Interviewer: An arginine flanked by acidic and hydrophobic residues marks this site on photosystem I assembly protein BtpA, from Archaeoglobaceae.

The target is: MIIGVLHLKPLPGSPRYSDFNEVIEHAVRNAGKLEEGGVSAILVENYGDFPYLREVGKETVACMTAVIKEIQKEIHIPVGVNVLRNDAIASCAIAKAAGAEFIRVNQAAFPSAAPEGFLEPAAGTLARYMRMIDLKARVYADVNVKHAVHFAAIEDYLENIERTFADAVIVTGKKTGMAPDLAELKKIKEAVEIPVFAGSGINTSNIARFAEYADGFIVGSYFKAGDEIEVEKVEKLCRLARSLKR

The starting nanobody is: EVKLVESGGGLVQPGGSLRLSCAASGGTFSLIEMGWYRQTPGKQRDLVADILSSGRTNYGDSVKGRFTISRDNTKNTVYLQMNSLKPEDTAVYYCARAVEPAGFSSPAYYGYWGQGTQVTVSS

A model of the two together, with the target as the first chain:
């Protein structure tokens, strides 16, 4: 299973915003390339909005929902949402409005320190909000999400994984473009009874090694040349990933 | 090969209970989303309930509060406890299995189906 990441151009209200029609056109074009390349689902992130807010404004929620609805006119594979940075409530609201099938949560349990400030554990608020709005989307939770300093040891996080209400976990490298530590991935796989996704730094050269312990992959930067998805890269990785499936 | 075998269907009076079982073989059970669907003649299959590998469950609106899905990974079995049965619950009930770990709720992602078991609720 490959989940392709769609990094949105800057949305209205963000520092580098220029044109909403360009945001939509870029998103629809690149979502089409991800689907054509053979990904199983698309994860939509407000990546262009850096520096990120821990709690986004109403304009981000509205515009991101509109972009996802436009994408869904052209693609037929599942869509997921991650509102950076760790705005799980905004992710849920967008997912409900757009009919997205999953959300990504950067910090579900225990706090961390990030460039955006103190990231508070989202699981308690998330679980209540999902019930309040009757949201049935899957929850995919990061373990030791990149670009953060974590207060809890990974062992403590794994011992409390059920308190996150996660349906799967995401394991990433320490920095953008770095693959996860394979020994740490194995440790996490052995410690949880839910699927484990590997993200960050996955490519055609290393996916076979990670596929021994990962149940699926979240791939973003590998697929890109500049600001555009390259269909050929998507096709090659997805074809290889299918050949590794038993 | 993946094989799904349903059992426990039958005739029951309104207000009664039934427990359906689905035995799965061939493939990894514990990481796979499992579900129950039902179909009346001439209609599409409707979601009754699903259960994720996390143990999280979802229910169709018409059965919520009356039906309970569960799984036993040691027996590779998924169950549907049906309480307070109504005539509208009369259908063929199908066990379904997702194709991939951490699958999605759409019926298009359920690649394996059982033969079905008849449930009839009548006075």
């Amino acid at each position: 299973m490959i989940i392709g990441v769609l990094h949105l151009k800057p949305l209205p209200g963000s520092p580098r915003y220029s044109d909403f029609n360009e945001v939509i056109e870029h998103a629809v074009r690149n979502a089409g390339k991800l689907e054509e390349g053979g990904v199983s689902a698309i994860l939509v992130e407000n990546y262009g909005d850096f520096p990120y807010l821990r709690e986004v404004g109403k304009e981000t929620v509205a515009c991101m929902t509109a972009v996802i609805k436009e994408i869904q006119k052209e693609i037929h594979i599942p869509v997921g949402v991650n509102v950076l940075r760790n705005d799980a409530i905004a992710s849920c609201a967008i997912a409900k409005a757009a009919g997205a099938e999953f959300i990504r949560v950067n910090q579900a349990a225990f706090p961390s320190a990030a460039p955006e400030g103190f990231l508070e554990p989202a699981a308690g608020t998330l679980a209540r909000y999902m019930r309040m709005i009757d949201l049935k989307a899957r929850v995919y939770a990061d373990v030791n999400v990149k670009h953060a300093v974590h207060f809890a040891a990974i062992e403590d996080y794994l011992e409390n994984i059920e308190r996150t209400f996660a349906d799967a976990v995401i394991v990433t490298g320490k920095k953008t473009g770095m693959a996860p530590d394979l020994a740490e991935l194995k440790k996490i796989k052995e410690a949880v009874e839910i699927p484990v996704f590997a993200g960050s730094g996955i490519n055609t050269s290393n996916i076979a090694r990670f596929a021994e312990y990962a149940d699926g992959f979240i791939v973003g930067s590998y697929f890109k040349a500049g600001d555009e998805i390259e269909v050929e890269k998507v096709e090659k990785l997805c074809r290889l990933a299918r050949s590794l499936k038993r | 090969e993946v094989k799904l075998v349903e059992s426990g269907g039958g005739l029951v009076q309104p207000g009664g209970s039934l427990r359906l079982s689905c035995a799965a073989s061939g493939g990894t059970f514990s990481l796979i989303e499992m579900g129950w669907y039902r179909q009346t003649p001439g209609k599409q299959r409707d979601l009754v309930a699903d259960i994720l590998s996390s143990g999280r469950t979802n229910y169709g609106d018409s059965v919520k509060g009356r039906f309970t899905i569960s799984r036993d990974n040691t027996k590779n079995t998924v169950y549907l406890q049906m309480n307070s049965l109504k005539p509208e619950d009369t259908a063929v009930y199908y066990c379904a299995r997702a194709v991939e770990p951490a699958g999605f709720s759409s019926p298009a992602y359920y690649g394996y189906w059982g033969q079905g078991t008849q449930v009839t609720v009548s006075s």

Designer: That arginine is target R138, which pairs with binder E33. Numbering runs sequentially along each chain. All structures and effects here are a model's predictions, plausible but unverified by measurement.

Interviewer: The starting design is our reference until a swap beats it. In CDR2, binder S53 only grazes target D167, E193, I194 and P195. Rate S53N: helps, hurts, or neutral?

Designer: Hurts, and badly, in the prediction. No reliable pose emerges, so I can only infer that asparagine is too bulky there.

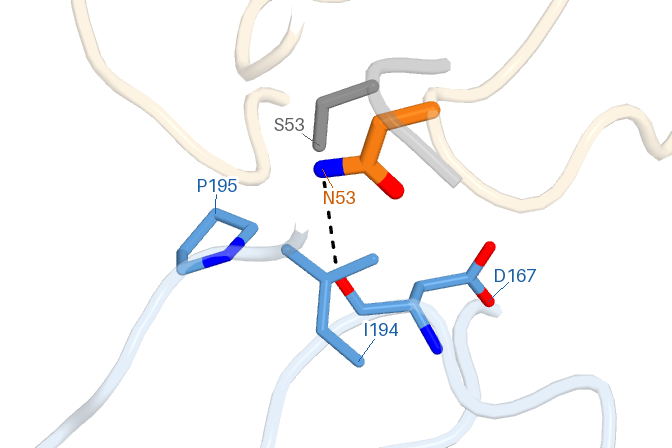
S53N beside target D167, I194 and P195, with the old side chain gray, the new one orange and target residues blue. In every panel, a dashed line is a polar contact in that particular model; only those that persist from model to model count as bonds in the text.

Interviewer: Binder S54 rests against target D167 and hydrogen-bonds to it. If you tried S54N, what would you anticipate for binding?

Designer: A predicted decline. The model cannot place this variant confidently. Serine's short hydroxyl probably meets the carboxylate at a distance the longer amide cannot match.

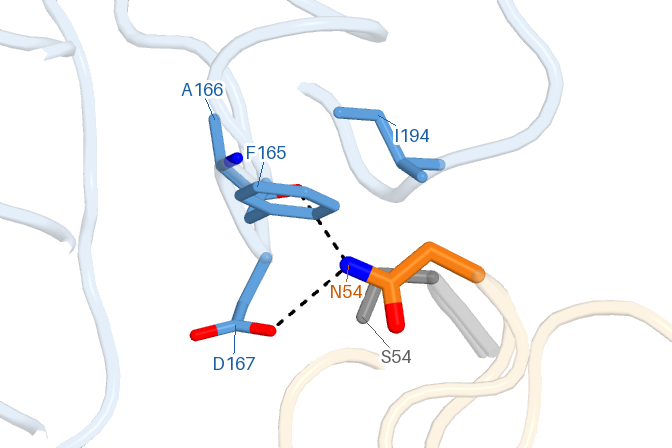
S54N near target F165, A166, D167 and I194.

Interviewer: In CDR3, binder F104 nestles among target M1, A41, P78, E101 and F102. Should F104V go into affinity maturation?

Designer: No; it is predicted to undermine binding severely. The pose is uncertain, but valine likely fills too little of this largely hydrophobic pocket.

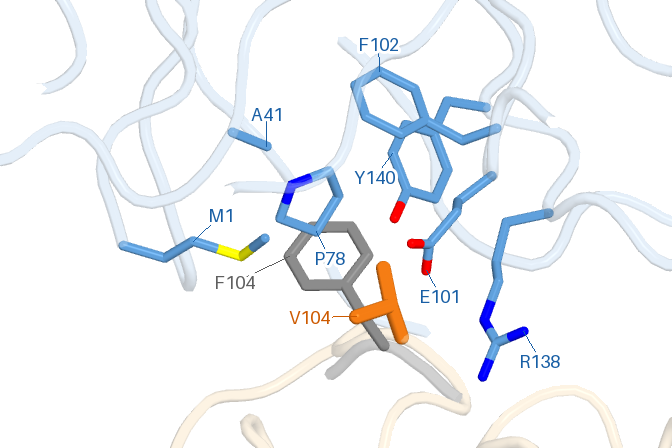
F104V among target M1, A41, P78, E101 and F102.

Interviewer: Binder R56 lies against target D167, forms a salt bridge with it, and hydrogen-bonds to the A137 backbone. How do you rate R56W?

Designer: It hurts predicted binding greatly, leaving no dependable pose. Tryptophan has no charge to offer D167 and is probably too rigid to follow arginine's path.

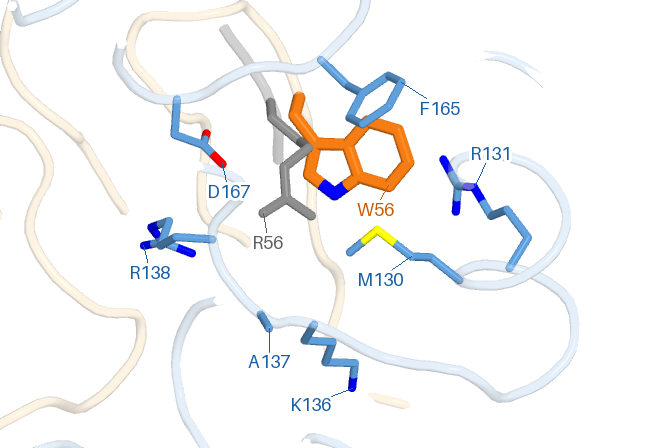
R56W near target K136, A137, R138 and D167.

Interviewer: Binder N58 just brushes target K136. What would you anticipate from N58E?

Designer: A decline in modelled binding. Glutamate near lysine sounds attractive, but there is no trustworthy pose, and the contacts don't explain the loss.

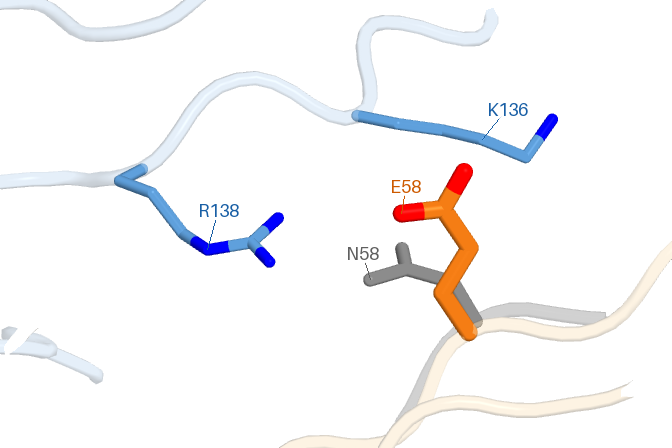
N58E beside target K136 and R138.

Interviewer: Back to binder F104, in its pocket by target A41 and F102. Should F104T go in?

Designer: No; predicted binding falls sharply, with no settled pose. Threonine is about valine's size and more polar, so it presumably leaves the same gap.

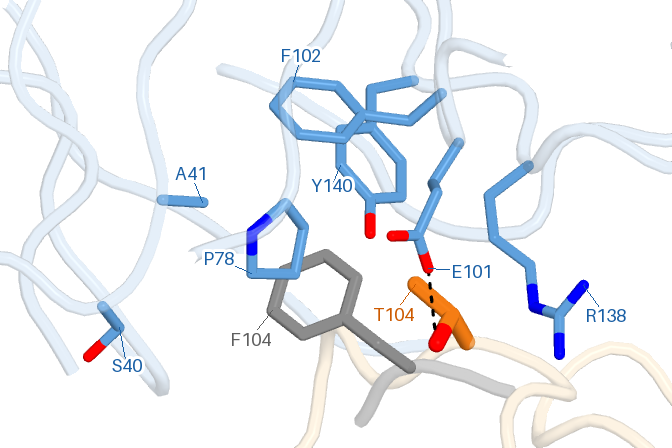
F104T among target A41, P78, E101 and F102.

Interviewer: Binder L52 leans on target R138 and D167. Does L52W help, hurt, or do neither?

Designer: It helps, by the prediction, and becomes the reference. W52 covers target A137 as well, and a broad ring plausibly suits arginine's flat end. Binder S53 now hydrogen-bonds to the target's D167 backbone and meets P195, though binder S105 loses its bond to R138.

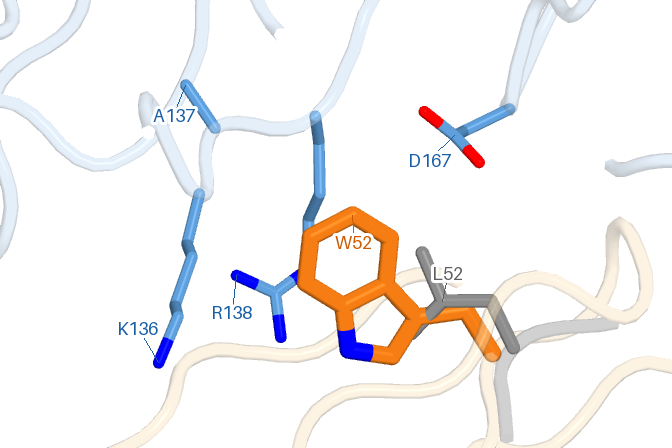
L52W beside target K136, A137, R138 and D167.

Interviewer: With binder S53 now against target D167 and P195, what would you expect from S53T?

Designer: A predicted improvement, so the reference becomes L52W+S53T. Threonine keeps both contacts, and its methyl may steady the loop. Binder L31 reaches target P195, W52 reaches target K136, and the S54 backbone bonds to target D167, while binder R56 loses its packing there.

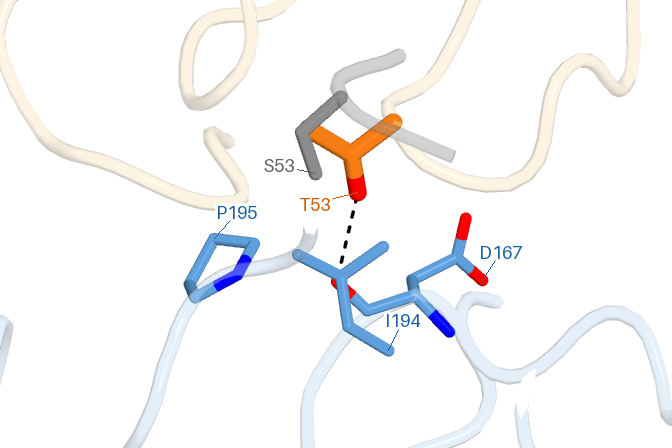
S53T beside target D167, I194 and P195.

Interviewer: Binder W52 spans target K136, A137, R138 and D167. Should W52T be carried forward?

Designer: No; it is expected to weaken binding greatly. The model finds no convincing pose. Together with leucine's showing, that suggests this position needs a large surface.

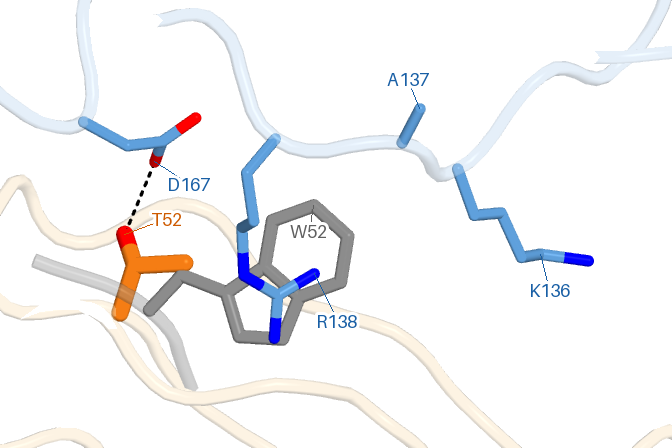
W52T beside target K136, A137, R138 and D167.

Interviewer: In this reference, binder F104 contacts target M1, A41, P78 and F102. Your rating for F104E?

Designer: It hurts heavily in the model, and the placement is unreliable. Burying a negative charge among hydrophobic residues, near target E101, is probably costly on top of losing the ring.

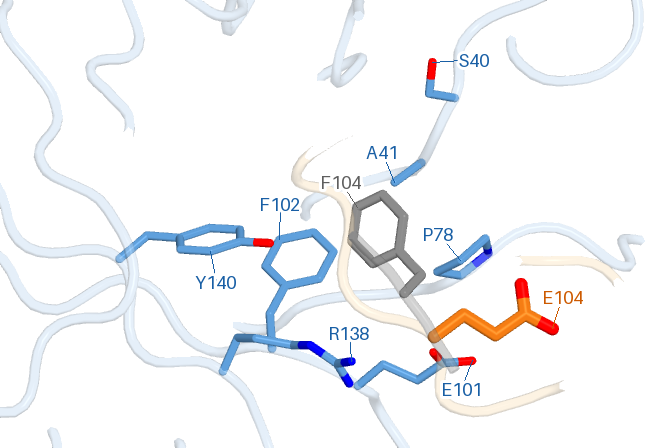
F104E among target A41, P78, E101 and F102.

Interviewer: Binder T53 bonds to the target's D167 backbone and touches P195. What would a trial of T53E bring?

Designer: A steep predicted decline. E53 still touches P195 and gains a salt bridge with target R138, but its hydrogen bond to D167 goes, as does the one from the binder's S54 backbone. Those close-fitting bonds seem worth more than another charge pair.

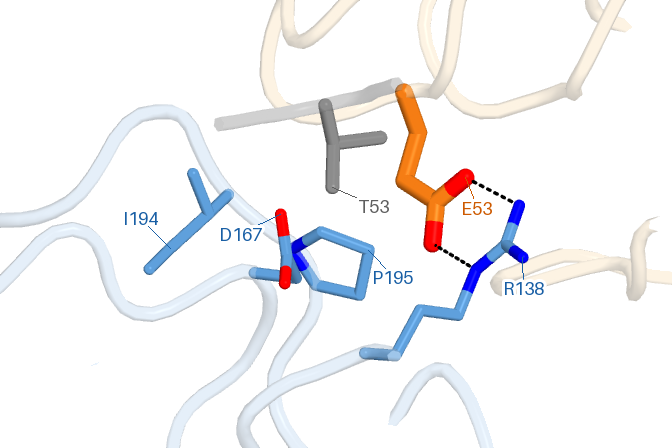
T53E near target R138, D167, I194 and P195.

Interviewer: Binder Y109 sits on target P78 and hydrogen-bonds to the S40 backbone. Should Y109W go into the maturation round?

Designer: Optional; predicted binding is about the same, and the reference stays. W109 lies against target I77 and P78 but lacks the S40 bond. Binder E100 also loses its bond to target M1, and binder A102 its contact with target F197. The wider ring may offset those losses.

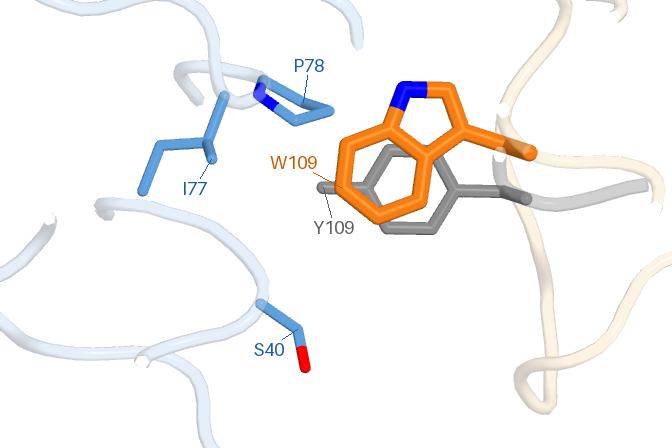
Y109W beside target S40, I77 and P78.

Interviewer: Binder S106 scarcely reaches target E101. Rate S106R: helps, hurts, or neutral?

Designer: Helps, as computed, making L52W+S53T+S106R the reference. R106 forms a salt bridge with target E101, bonds to the H76 backbone and lies along I77 and P78, so both length and charge probably count. Binder D50 and K64 gain salt bridges with target R138 and D134 respectively, while binder L31 leaves target I194 and P195.

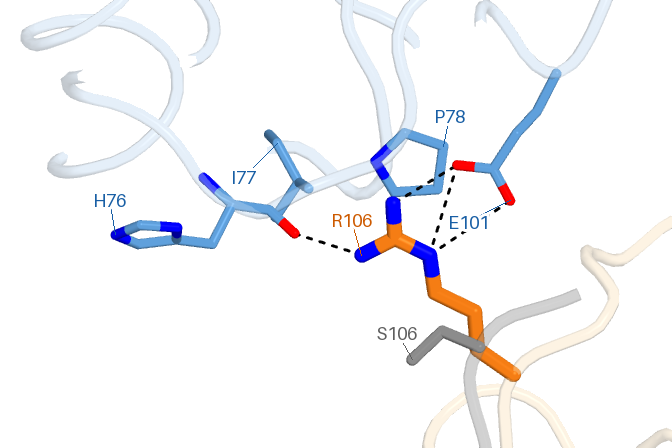
S106R beside target H76, I77, P78 and E101.

Interviewer: Binder G103 hydrogen-bonds through its backbone to target R138. If you tried G103L, what would you anticipate?

Designer: A decline in predicted binding. The bond survives and leucine adds contact with target M1, so the contacts don't account for it. Its bulk may strain the loop.

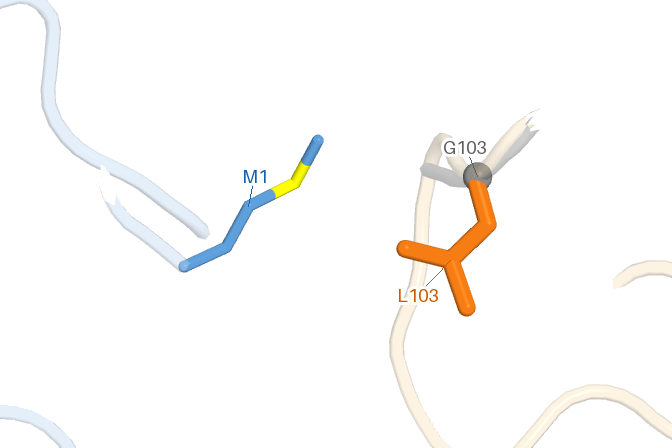
G103L beside target M1.

Interviewer: Take the same glycine, with its backbone bond to target R138. Should G103S go in?

Designer: Yes; it is predicted to boost binding, and it joins the reference. The contacts are unchanged and offer no explanation. Perhaps a small side chain limits the loop's flexibility without crowding it.

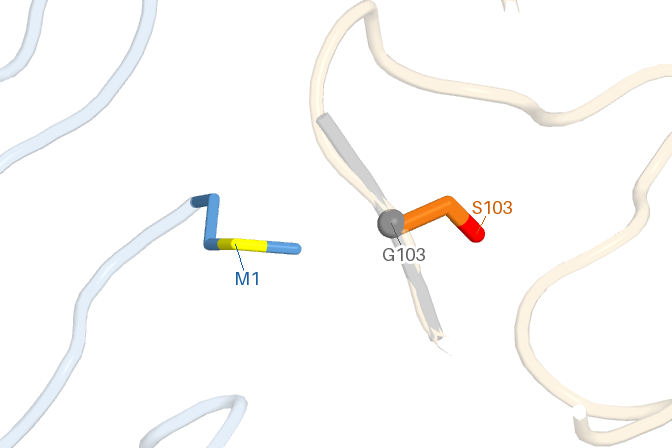
G103S beside target M1.

Interviewer: Binder Y109 still engages target S40 and P78. How does Y109T rate?

Designer: It hurts modelled binding severely. T109 holds no consistent contact, the salt bridges from binder D50 and K64 vanish, and binder S105 loses the bond it had regained to target R138. Since tryptophan is tolerated, a large ring seems necessary to reach P78 and brace CDR3.

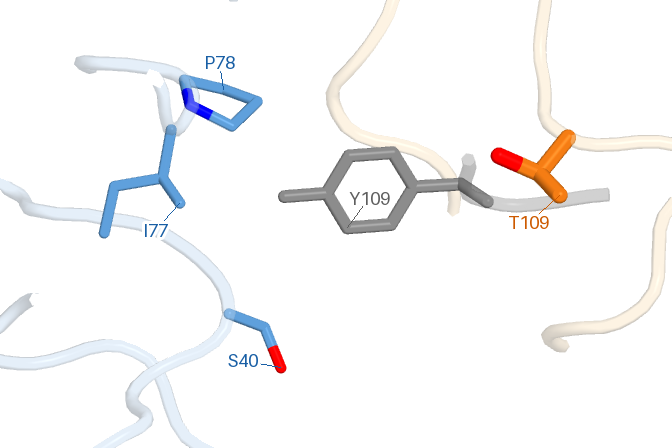
Y109T beside target S40, I77 and P78.

Interviewer: In the reference, binder S105 hydrogen-bonds to target R138. What would you expect from S105Y?

Designer: A large predicted decline. Tyrosine only skims target E101 and R138, and binder D50 loses its salt bridge to that arginine. The ring probably cannot put its hydroxyl where serine does.

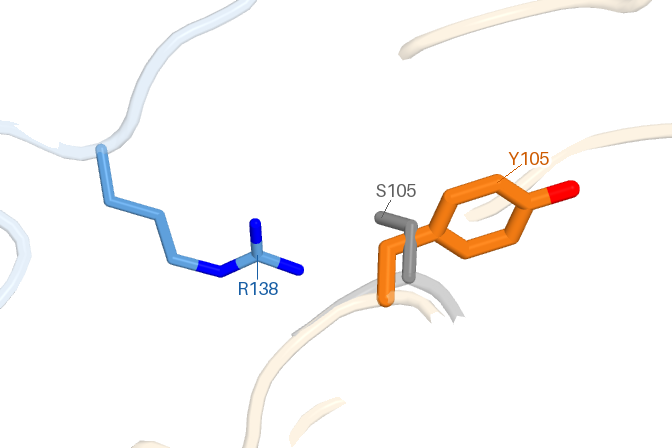
S105Y beside target R138.

Interviewer: Which variant ranks highest overall?

Designer: L52W+S53T+G103S+S106R, which has a confidently modelled interface and is predicted to bind far better than the start.

Its sequence is: EVKLVESGGGLVQPGGSLRLSCAASGGTFSLIEMGWYRQTPGKQRDLVADIWTSGRTNYGDSVKGRFTISRDNTKNTVYLQMNSLKPEDTAVYYCARAVEPASFSRPAYYGYWGQGTQVTVSS

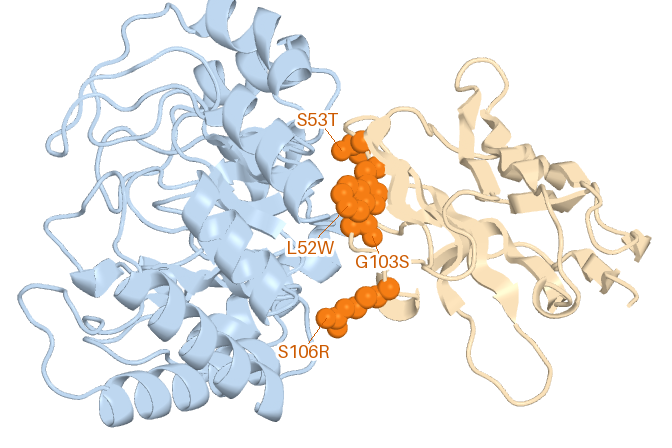
The whole final complex, with the target pale blue, the binder pale orange and the side chains that differ from the start as orange spheres.

Interviewer: So what does this target want from a binder?

Designer: Around target R138 and D167, the predictions favor a CDR2 with a broad aromatic at 52, small hydroxyl side chains at 53 and 54, and arginine at 56. Threonine is the best of those tried at 53.

In CDR3, they favor phenylalanine at 104 for the hydrophobic pocket, arginine at 106 to reach target E101, and a large aromatic at 109 over target P78, with serines at 103 and 105.

They disfavor shrinking binder positions 52, 104 or 109, putting charge in the pocket, trading R56 for a neutral ring, and placing longer or bulkier side chains at 53, 54, 103 or 105. Nor do they reward glutamate at 53 or 58: a nearby positive charge on the target is not enough reason to add an acid.